How bS6 and a nanobody fit together: a site of grease and charge

How does a small protein grip a surface that is oily in one place and charged in the next? The target here is bS6, a protein of the small ribosomal subunit, from Bacteria candidate phyla. The site lies mostly on its strands. M6, I8, W42, Y59, V88 and I90 offer hydrophobic or aromatic surface, while E4, D40, R45 and R86 bring charge close by. A binder must cover the first group without leaving the second unpaired. Structures and binding effects in this document are all computed predictions; none has been measured.

Target sequence: MSYELMLILKPLLPEDLKSKVLKKIENHLKNSKGKIDSQDVWGKRHLAYPIKKHDEGYYVVYQISIPSESATGFQHELKLMGDVLRYVLIRDENNKGINVGEHKQEKSRRL

The binder is a nanobody, whose three CDR loops do most of the touching. Its residues are numbered sequentially along the chain shown, not by an antibody scheme.

Starting binder, the first current lead: EVKLVESGGGLVQPGGSLRLSCAASGSISDYLAIGWYRQTPGKQRDLVADIIVGDIIAYGDSVKGRFTISRDNTKNTVYLQMNSLKPEDTAVYYCYGYYPGGPRYWGQGTQVTVSS

Predicted starting complex, target first:
């Protein structure tokens, strides 16, 4: 099952992101039998309101594949990561135009 | 089909205010991100402001404190209130929307000119 994953990370140096946070996320994804299909770095942005006392965030958008039964456990692992200020995980079904029908929340997490 | 239509651009004196609107043909609650970029000739588009799902708002450095992004889900419209305008704010302002799994969608742009 394909998902969009948007991450807002602490404003770390790029190498720190690769050696700590992104590697951890990749390992969690691999342990959930998932993979990264693509990455789009949006970079550092100023936040209108601080998140966990940070007034900037480093934005990364991923396309990922993961078994849908593993998505909750993967989200739990992201929640435990202190360098992840916020995340959004949305199932990639919007090309059908119906998605959640009732407009009850998608299974995305809110902080 | 995604369609974004900007309005509210024009000529304004320094220190003035202007309000831009972006009407979306689909539901704005379905976008992962919606907001505004601007472009001057010969330069890349720069972030002005956007709203990410979950009401996460970000601003470009040069407009923080002067511009305010907002949305009205009833009218399916995103607004950019621009206060204390400066000649440096002169640009074409583009509404954009990002649908999960899709490309970024762009409006046609609206010209804002700040000149005495």
């Amino acid at each position: 099952m394909s998902y969009e994953l948007m991450l807002i990370l602490k404003p770390l140096l790029p190498e720190d992101l690769k050696s700590k946070v992104l590697k951890k996320i990749e390992n969690h994804l691999k342990n959930s039998k998932g993979k990264i299909d693509s990455q789009d770095v949006w970079g550092k942005r100023h936040l209108a309101y601080p998140i966990k006392k940070h007034d900037e965030g480093y934005y990364v958008v991923y396309q990922i594949s993961i078994p849908s039964e593993s998505a909750t456990g993967f989200q739990h692992e992201l929640k435990l990561m202190g360098d992840v200020l916020r995340y959004v995980l949305i199932r990639d079904e919007n090309n059908k135009g119906i998605n959640v029908g009732e407009h009850k929340q998608e299974k995305s997490r809110r902080l | 089909e995604v369609k974004l239509v900007e309005s509210g651009g024009g000529l304004v004196q320094p220190g003035g205010s202007l309000r831009l609107s972006c009407a979306a043909s689909g539901s704005i609650s379905d976008y992962l991100a919606i907001g505004w970029y601007r472009q001057t000739p010969g330069k890349q588009r720069d972030l002005v402001a956007d709203i990410i799902v979950g009401d996460i708002i970000a601003y470009g450095d040069s407009v923080k404190g002067r511009f305010t992004i907002s949305r009205d889900n009833t009218k399916n419209t995103v607004y950019l209130q621009m206060n204390s305008l400066k000649p440096e704010d002169t640009a074409v302002y583009y509404c954009y929307g990002y649908y999960p799994g899709g490309p970024r969608y762009w409006g046609q742009g609206t010209q804002v000119t700040v000149s005495s």

What happens when the first candidate makes four edits: G to D at position 54 and I to T at 57 in CDR2, with Y to D at 99 and G to T at 101 in CDR3? Result: predicted binding is strongly reduced, and the lead stays. In the lead, I57 packs against target A48 and pairs with it backbone to backbone, while G101 makes a backbone hydrogen bond to target E4. G54 and Y99 have no steady contact. The variant's modelled placement is too uncertain to read. Two new acids near target E4 may be unwelcome, but the edits cannot be separated.

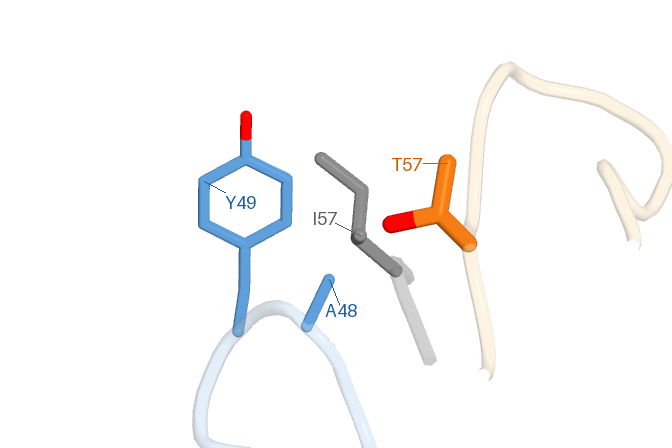
I to T at position 57, near target A48 and Y49; old side chain gray, new one orange, target residues blue. Dashes in these pictures mark polar contacts in a single prediction; only those that persist from model to model count as bonds in the text.

Can CDR2 take A to G at position 58 together with Y to R at 59? Result: the candidate scores far below the lead, which is kept. The binder's A58 packs on target R45; its Y59 packs on target A48 and shares a backbone-to-backbone hydrogen bond with H46. No reliable pose replaces these contacts. One plausible reason is that R59 brings positive charge to a neighborhood that already holds target R45, though the pair of edits hides each one's share.

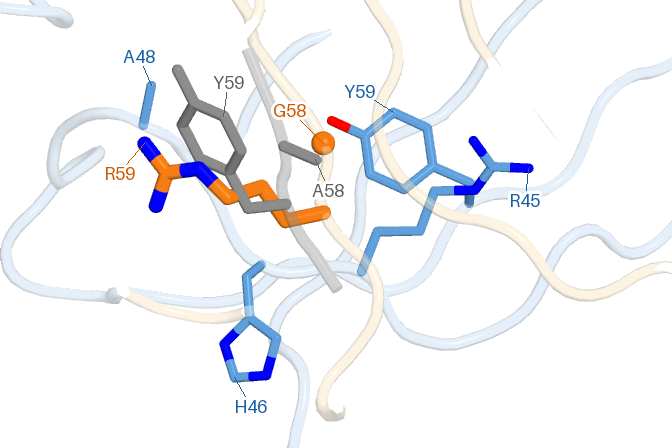
A to G at position 58 and Y to R at 59, with target R45, H46, A48 and Y59.

What if position 59 changes alone, from Y to N? Result: predicted binding is reduced, and Y59 stays. The hydrogen bond to target H46 runs through the backbone, so the edit does not directly remove it. What goes is the aromatic ring that packs on target A48. The small, polar N probably covers that surface less well, although the model gives no dependable pose to confirm it.

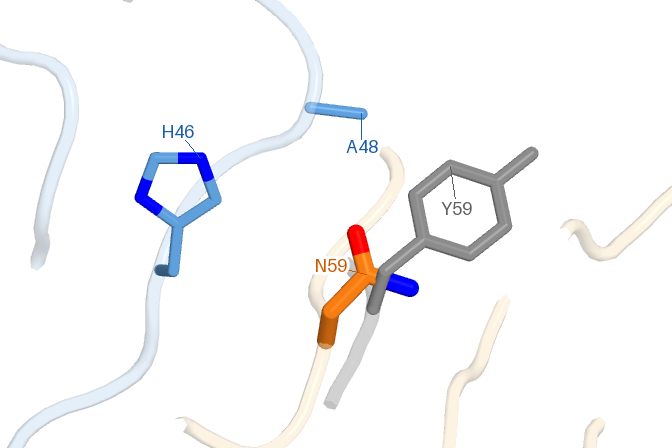
Y to N at position 59, beside target H46 and A48.

Would a larger hydrophobic residue help in CDR1, with A to L at position 33? Result: this candidate scores below the lead, so A33 remains. A33 packs on target W42. L is just as greasy but bulkier, and the likely trouble is crowding against that ring; the new placement is too unsure to show it.

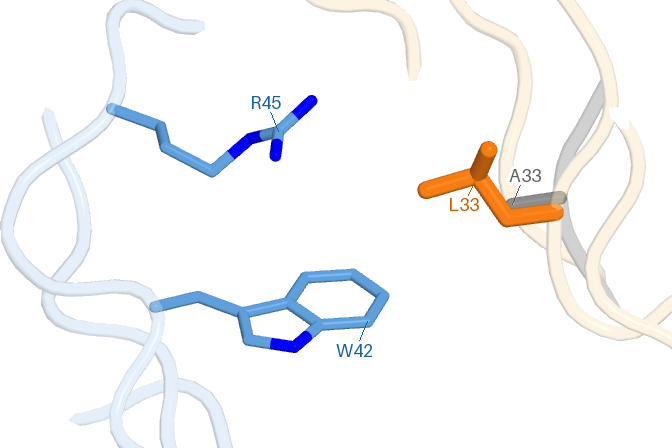
A to L at position 33, with target W42 and R45.

In CDR3, R104 sits close to target R45, like charge near like. Does R to E at position 104 help? Result: predicted binding is reduced, and R104 is retained. R104 also packs on target W42. Removing the repulsion is evidently not enough in the model, perhaps because E covers the W42 ring less well. With no firm pose for E104, that stays a guess.

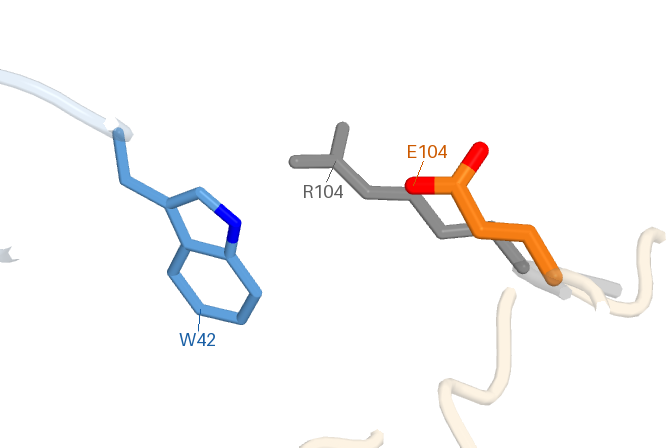
R to E at position 104, beside target W42.

How much do I to L at position 56, in CDR2, and Y to K at 99, in CDR3, matter together? Result: predicted binding is essentially unchanged, and the lead is not replaced. I56 packs on target I8, whereas L56 packs on target Y59. Position 99 has no steady contact before or after, and binder L32 gains packing on target I90. Swapping one hydrophobic side chain for another of equal size probably costs little here.

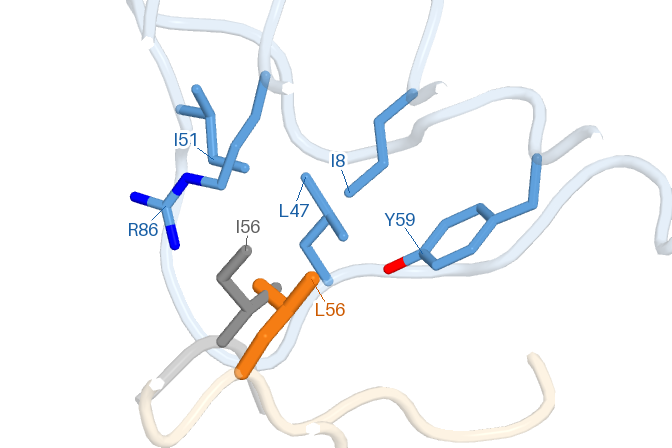
I to L at position 56, with target I8, L47, I51, Y59 and R86.

Can position 59 be greasy without being aromatic? This candidate pairs Y to I at 59 with G to E at 101 in CDR3. Result: it scores far below the lead, which stands. Y59 loses its ring over target A48, and G101, whose backbone bonds to target E4, gains an acidic side chain. Negative charge near E4 is a likely penalty, but the edits come together and the pose is unreliable.

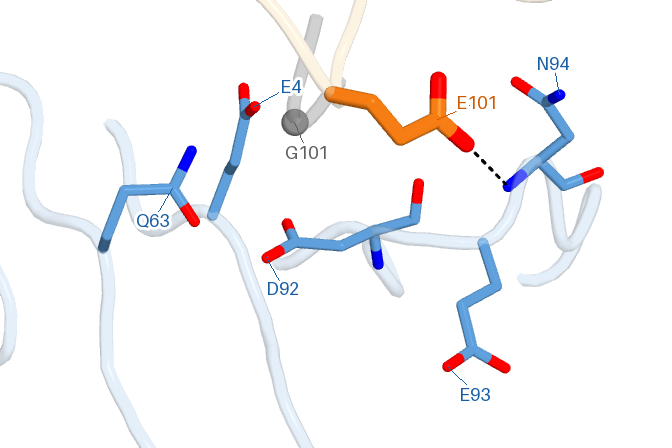
G to E at position 101, with target E4, Q63, D92, E93 and N94.

What does an aromatic residue do in CDR3, with R to Y at position 104 as the only edit? Result: predicted binding is improved, and Y104 joins the current lead. R104 packs on target W42 beside like-charged R45. Y104 still packs on W42, adds hydrogen bonds to D40 and W42, and reaches S108 to L111 of the target, with a backbone-to-backbone bond at S108. The binder's pose shifts and I52 now packs on W42. Y plausibly suits this spot because it joins an aromatic face to a polar hydroxyl, without R's charge.

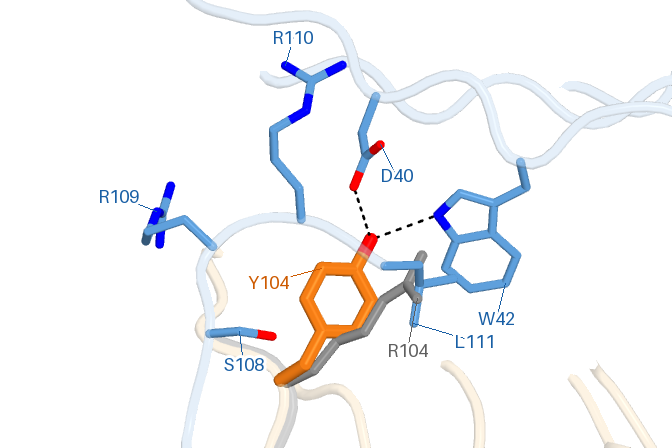
R to Y at position 104, the old binder laid onto the new pose, with target D40, W42, S108, R109, R110 and L111.

Does the CDR2 strand contact survive I to P at position 57? Result: predicted binding is strongly reduced, and I57 stays. I57 packs on target A48 and pairs with it backbone to backbone. P has no backbone N–H and a restricted shape, so it probably disrupts that pairing. The model offers no trustworthy pose for P57.

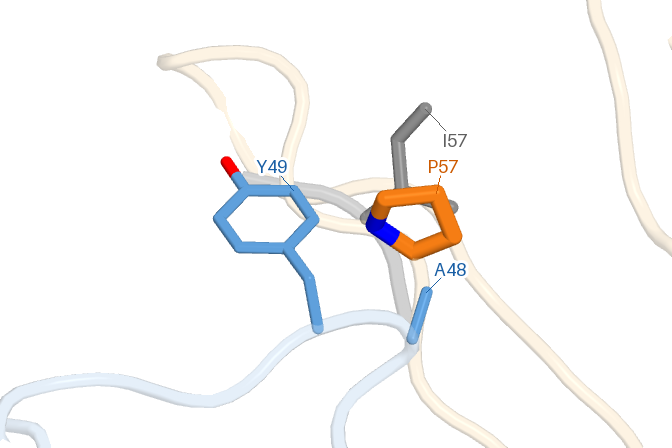
I to P at position 57, near target A48 and Y49.

What of four edits at once: I to Y at 56 in CDR2, and P to L at 100, G to Q at 102 and Y to M at 105 in CDR3? Result: the candidate scores far below the lead and is dropped. I56 packs on target I8 and R86, P100 on I90, and Y105 on I98, Q105 and K107, while G102 only grazes Q63. The new pose cannot be trusted. Extra bulk at 56 and a lost ring at 105 are both possible causes, and nothing here separates them.

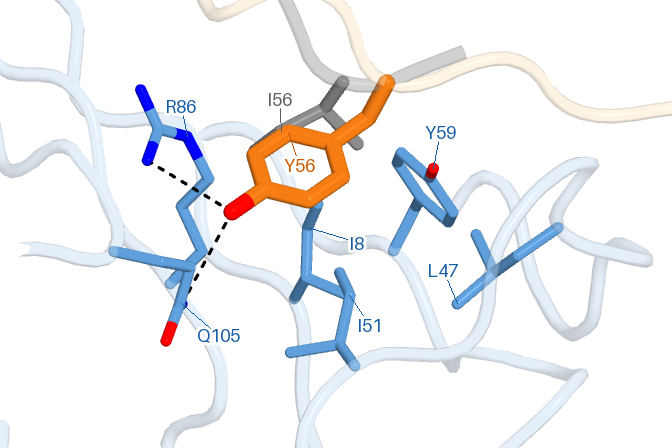
I to Y at position 56, with target I8, L47, I51, Y59, R86 and Q105.

And a different four: S to T at 29 in CDR1, A to G at 58 in CDR2, and P to F at 100 with P to K at 103 in CDR3? Result: predicted binding is improved, and all four edits enter the current lead. F100 keeps P100's packing on target I90 and adds D92. G58 makes only slight contact where A58 packed on R45, K103 loses P103's packing on K107, and position 29 touches nothing steadily. The pose shifts: V53 gains I90 and G102 gains a backbone bond to E4, while L32 gives up M6, I52 gives up W42 and I56 gives up R86. The broad ring of F100 may well help, but the group shares the credit.

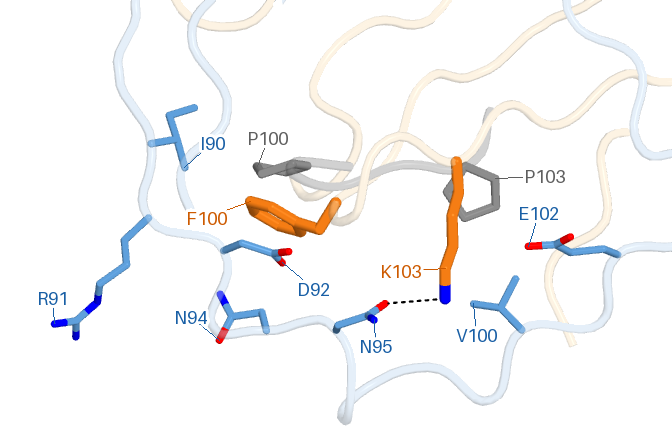
P to F at position 100 and P to K at 103, with target I90, R91, D92, N94, N95, V100 and E102.

Can one aromatic be traded for another, with L to Y at position 32 in CDR1 and Y to T at 104 in CDR3? Result: the candidate scores far below the lead, which stays. Y32 finds new partners, packing on target M6, I90 and G97 and bonding to G97's backbone, but L32's packing on E4 goes. T104 has no steady contact, so Y104's hydrogen bonds to D40 and W42, and its packing on W42, disappear. The small T probably cannot span that gap, though position 32 changes too.

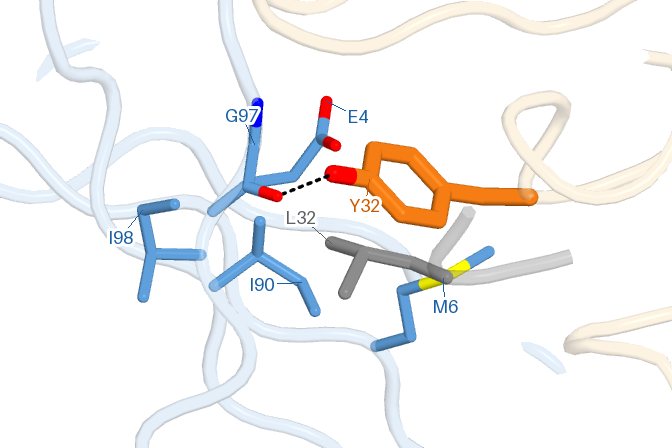
L to Y at position 32, with target E4, M6, I90, G97 and I98.

What if L to Y at 32 comes with D to S at 50 and I to V at 57 in CDR2, and Y to S at 104? Result: predicted binding is strongly reduced; no edit is kept. In the lead, L32 packs on target E4 and I90, D50 forms a salt bridge with R45, I57 pairs with A48, and Y104 holds D40 and W42. The new pose is too doubtful to compare. S cannot replace D's negative charge opposite R45, which may be part of the cost.

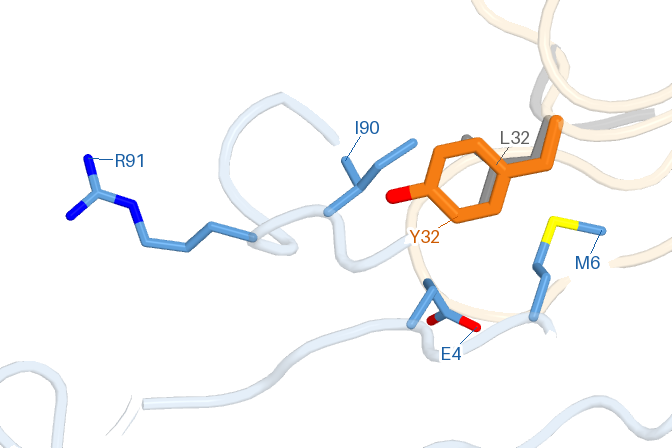
L to Y at position 32, the variant laid onto the earlier design's pose, with target E4, M6, I90 and R91.

Do I to L at position 52 in CDR2 and Y to K at 99 in CDR3 change much? Result: predicted binding is improved, and both edits join the current lead. L52 packs on target M6 and Y59 exactly as I52 does, and K99 replaces a faint touch on N95 with no steady contact. The visible gain is elsewhere: F100 now also packs on Y3, E4 and R91, while V53 loses I90. Wider cover by F100 is a reasonable explanation, but the edits are not tested apart.

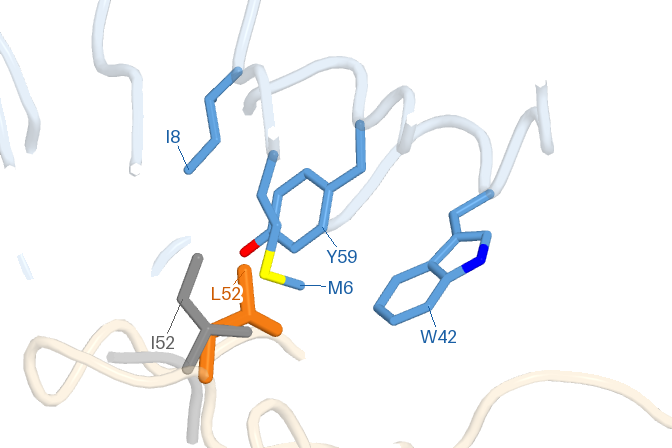
I to L at position 52, with target M6, I8, W42 and Y59.

Are the hydroxyls of CDR3 needed? Here Y to F at position 98 joins Y to L at 104. Result: the candidate scores far below the lead, which is unchanged. Y98 bonds to target E4 and packs on E4, W42 and V61; Y104 bonds to D40 and W42. F and L are both greasy but cannot make those side-chain hydrogen bonds, a likely reason for the loss. The modelled pose is not dependable.

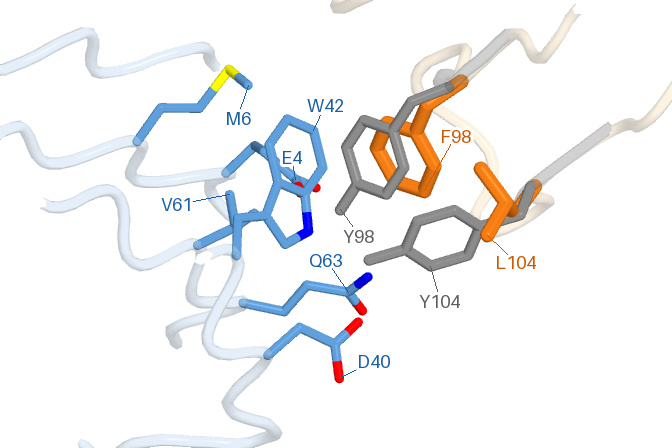
Y to F at position 98 and Y to L at 104, the variant laid onto the earlier design's pose, with target E4, M6, D40, W42, V61 and Q63.

What does D to P at position 50 do by itself? Result: predicted binding is strongly reduced, and D50 is kept. P50 still packs on target R45 and adds W42, and binder L47 and V48 gain backbone hydrogen bonds to R45. Yet D50's salt bridge with R45 is gone, as is Y37's hydrogen bond. The lost charge pairing probably outweighs the new contacts.

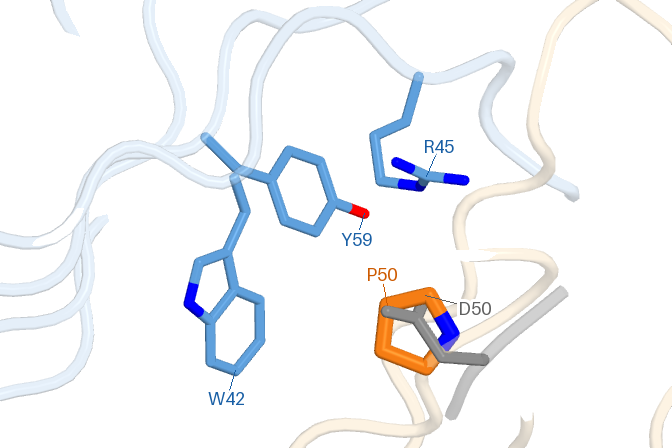
D to P at position 50, with target W42, R45 and Y59.

Would other choices serve at L to F at 32 in CDR1, and Y to F at 96, Y to E at 98 and F to W at 100 in CDR3? Result: the candidate scores far below the lead and is set aside. L32 packs on target E4, M6 and I90; Y96 makes only light contact with W42 and R45; F100 covers Y3, E4, I90, R91 and D92. Y98 bonds to E4, so E98 would set acid against acid, a probable fault. No firm pose emerges, and the other edits may contribute.

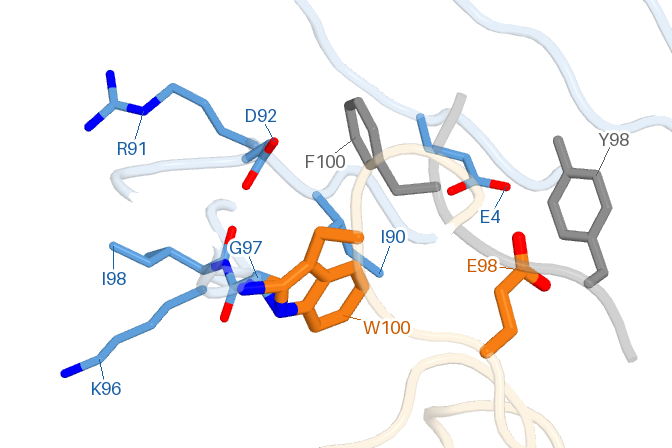
F to W at position 100 and Y to E at 98, with target E4, I90, R91, D92, K96, G97 and I98.

Can CDR2 swap roles, with D to L at position 50 and L to Y at 52? Result: predicted binding is strongly reduced, and the lead holds. L50 cannot form D50's salt bridge with target R45, which is the likeliest cost. Y52 replaces a side chain that packs on M6 and Y59, but its own effect is hidden, and the pose is unconvincing.

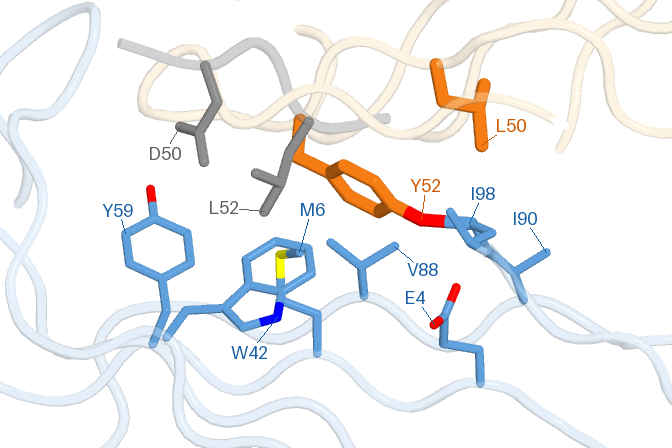
L to Y at position 52 and D to L at 50, with target E4, M6, W42, Y59, V88, I90 and I98.

What if four CDR2 positions change: D to S at 50, L to V at 52, I to H at 56 and G to N at 58? Result: the candidate scores far below the lead, and none is adopted. D50's salt bridge with target R45, L52's packing on M6 and Y59, and I56's packing on I8 are all put at risk, while G58 has only slight contacts. Losing charge and grease together is a plausible cause, but without a reliable pose the shares stay unknown.

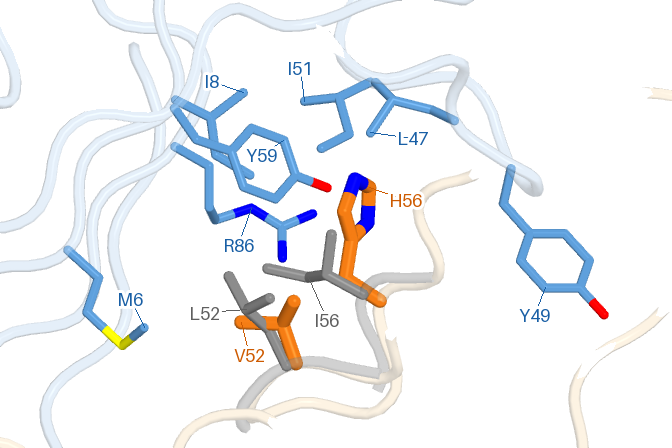
I to H at position 56 and L to V at 52, the variant laid onto the earlier design's pose, with target M6, I8, L47, Y49, I51, Y59 and R86.

The best design overall is therefore the lead carrying T29, L52, G58, K99, F100, K103 and Y104. Its predicted binding is far above the starting binder's, and its modelled interface is confident.

Final binder: EVKLVESGGGLVQPGGSLRLSCAASGSITDYLAIGWYRQTPGKQRDLVADILVGDIIGYGDSVKGRFTISRDNTKNTVYLQMNSLKPEDTAVYYCYGYKFGGKYYWGQGTQVTVSS

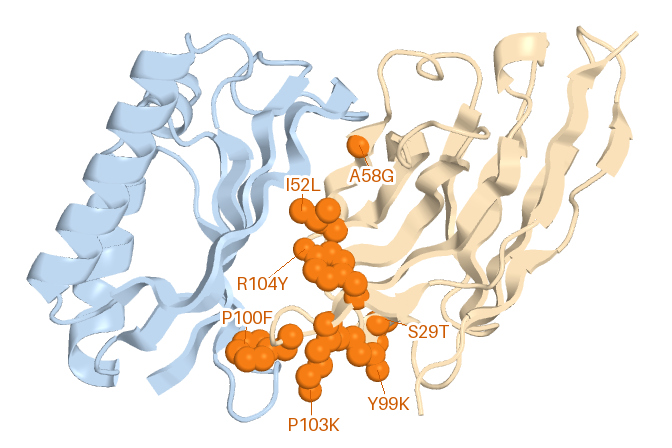
The whole final complex, target pale blue and binder pale orange, with the side chains that differ from the start as orange spheres.

What, then, does this target want from a binder? The predictions favor an acid at position 50, facing target R45: P alone there scores far below, and S and L appear only in losing groups. They favor Y at 104, where aromatic surface and a hydroxyl meet W42 and D40; E alone scores below R, and T, S and L all lose in company. Y98, bonded to E4, looks worth keeping, though F and E there are tested only alongside other edits.

In CDR2, keep Y at 59, since N alone reduces predicted binding, and avoid P at 57, where the backbone pairs with A48. Positions 52 and 56 suit medium-sized hydrophobic side chains near M6, I8 and Y59: I and L are both tolerated at each, while larger or polar choices appear only in losing groups. In CDR1, A33 should stay small beside W42, and L32 has no tested replacement that succeeds, though none is tried alone.

F100 gives broad cover around I90, but it arrives with other edits, so its credit is provisional. Near E4, added acids at 98, 99 or 101 occur only in candidates that score far below, a reason for caution rather than proof. Position 99 itself makes little contact and accepts K. The predictions favor grease for the grease, an acid for R45, and tyrosines where the two meet.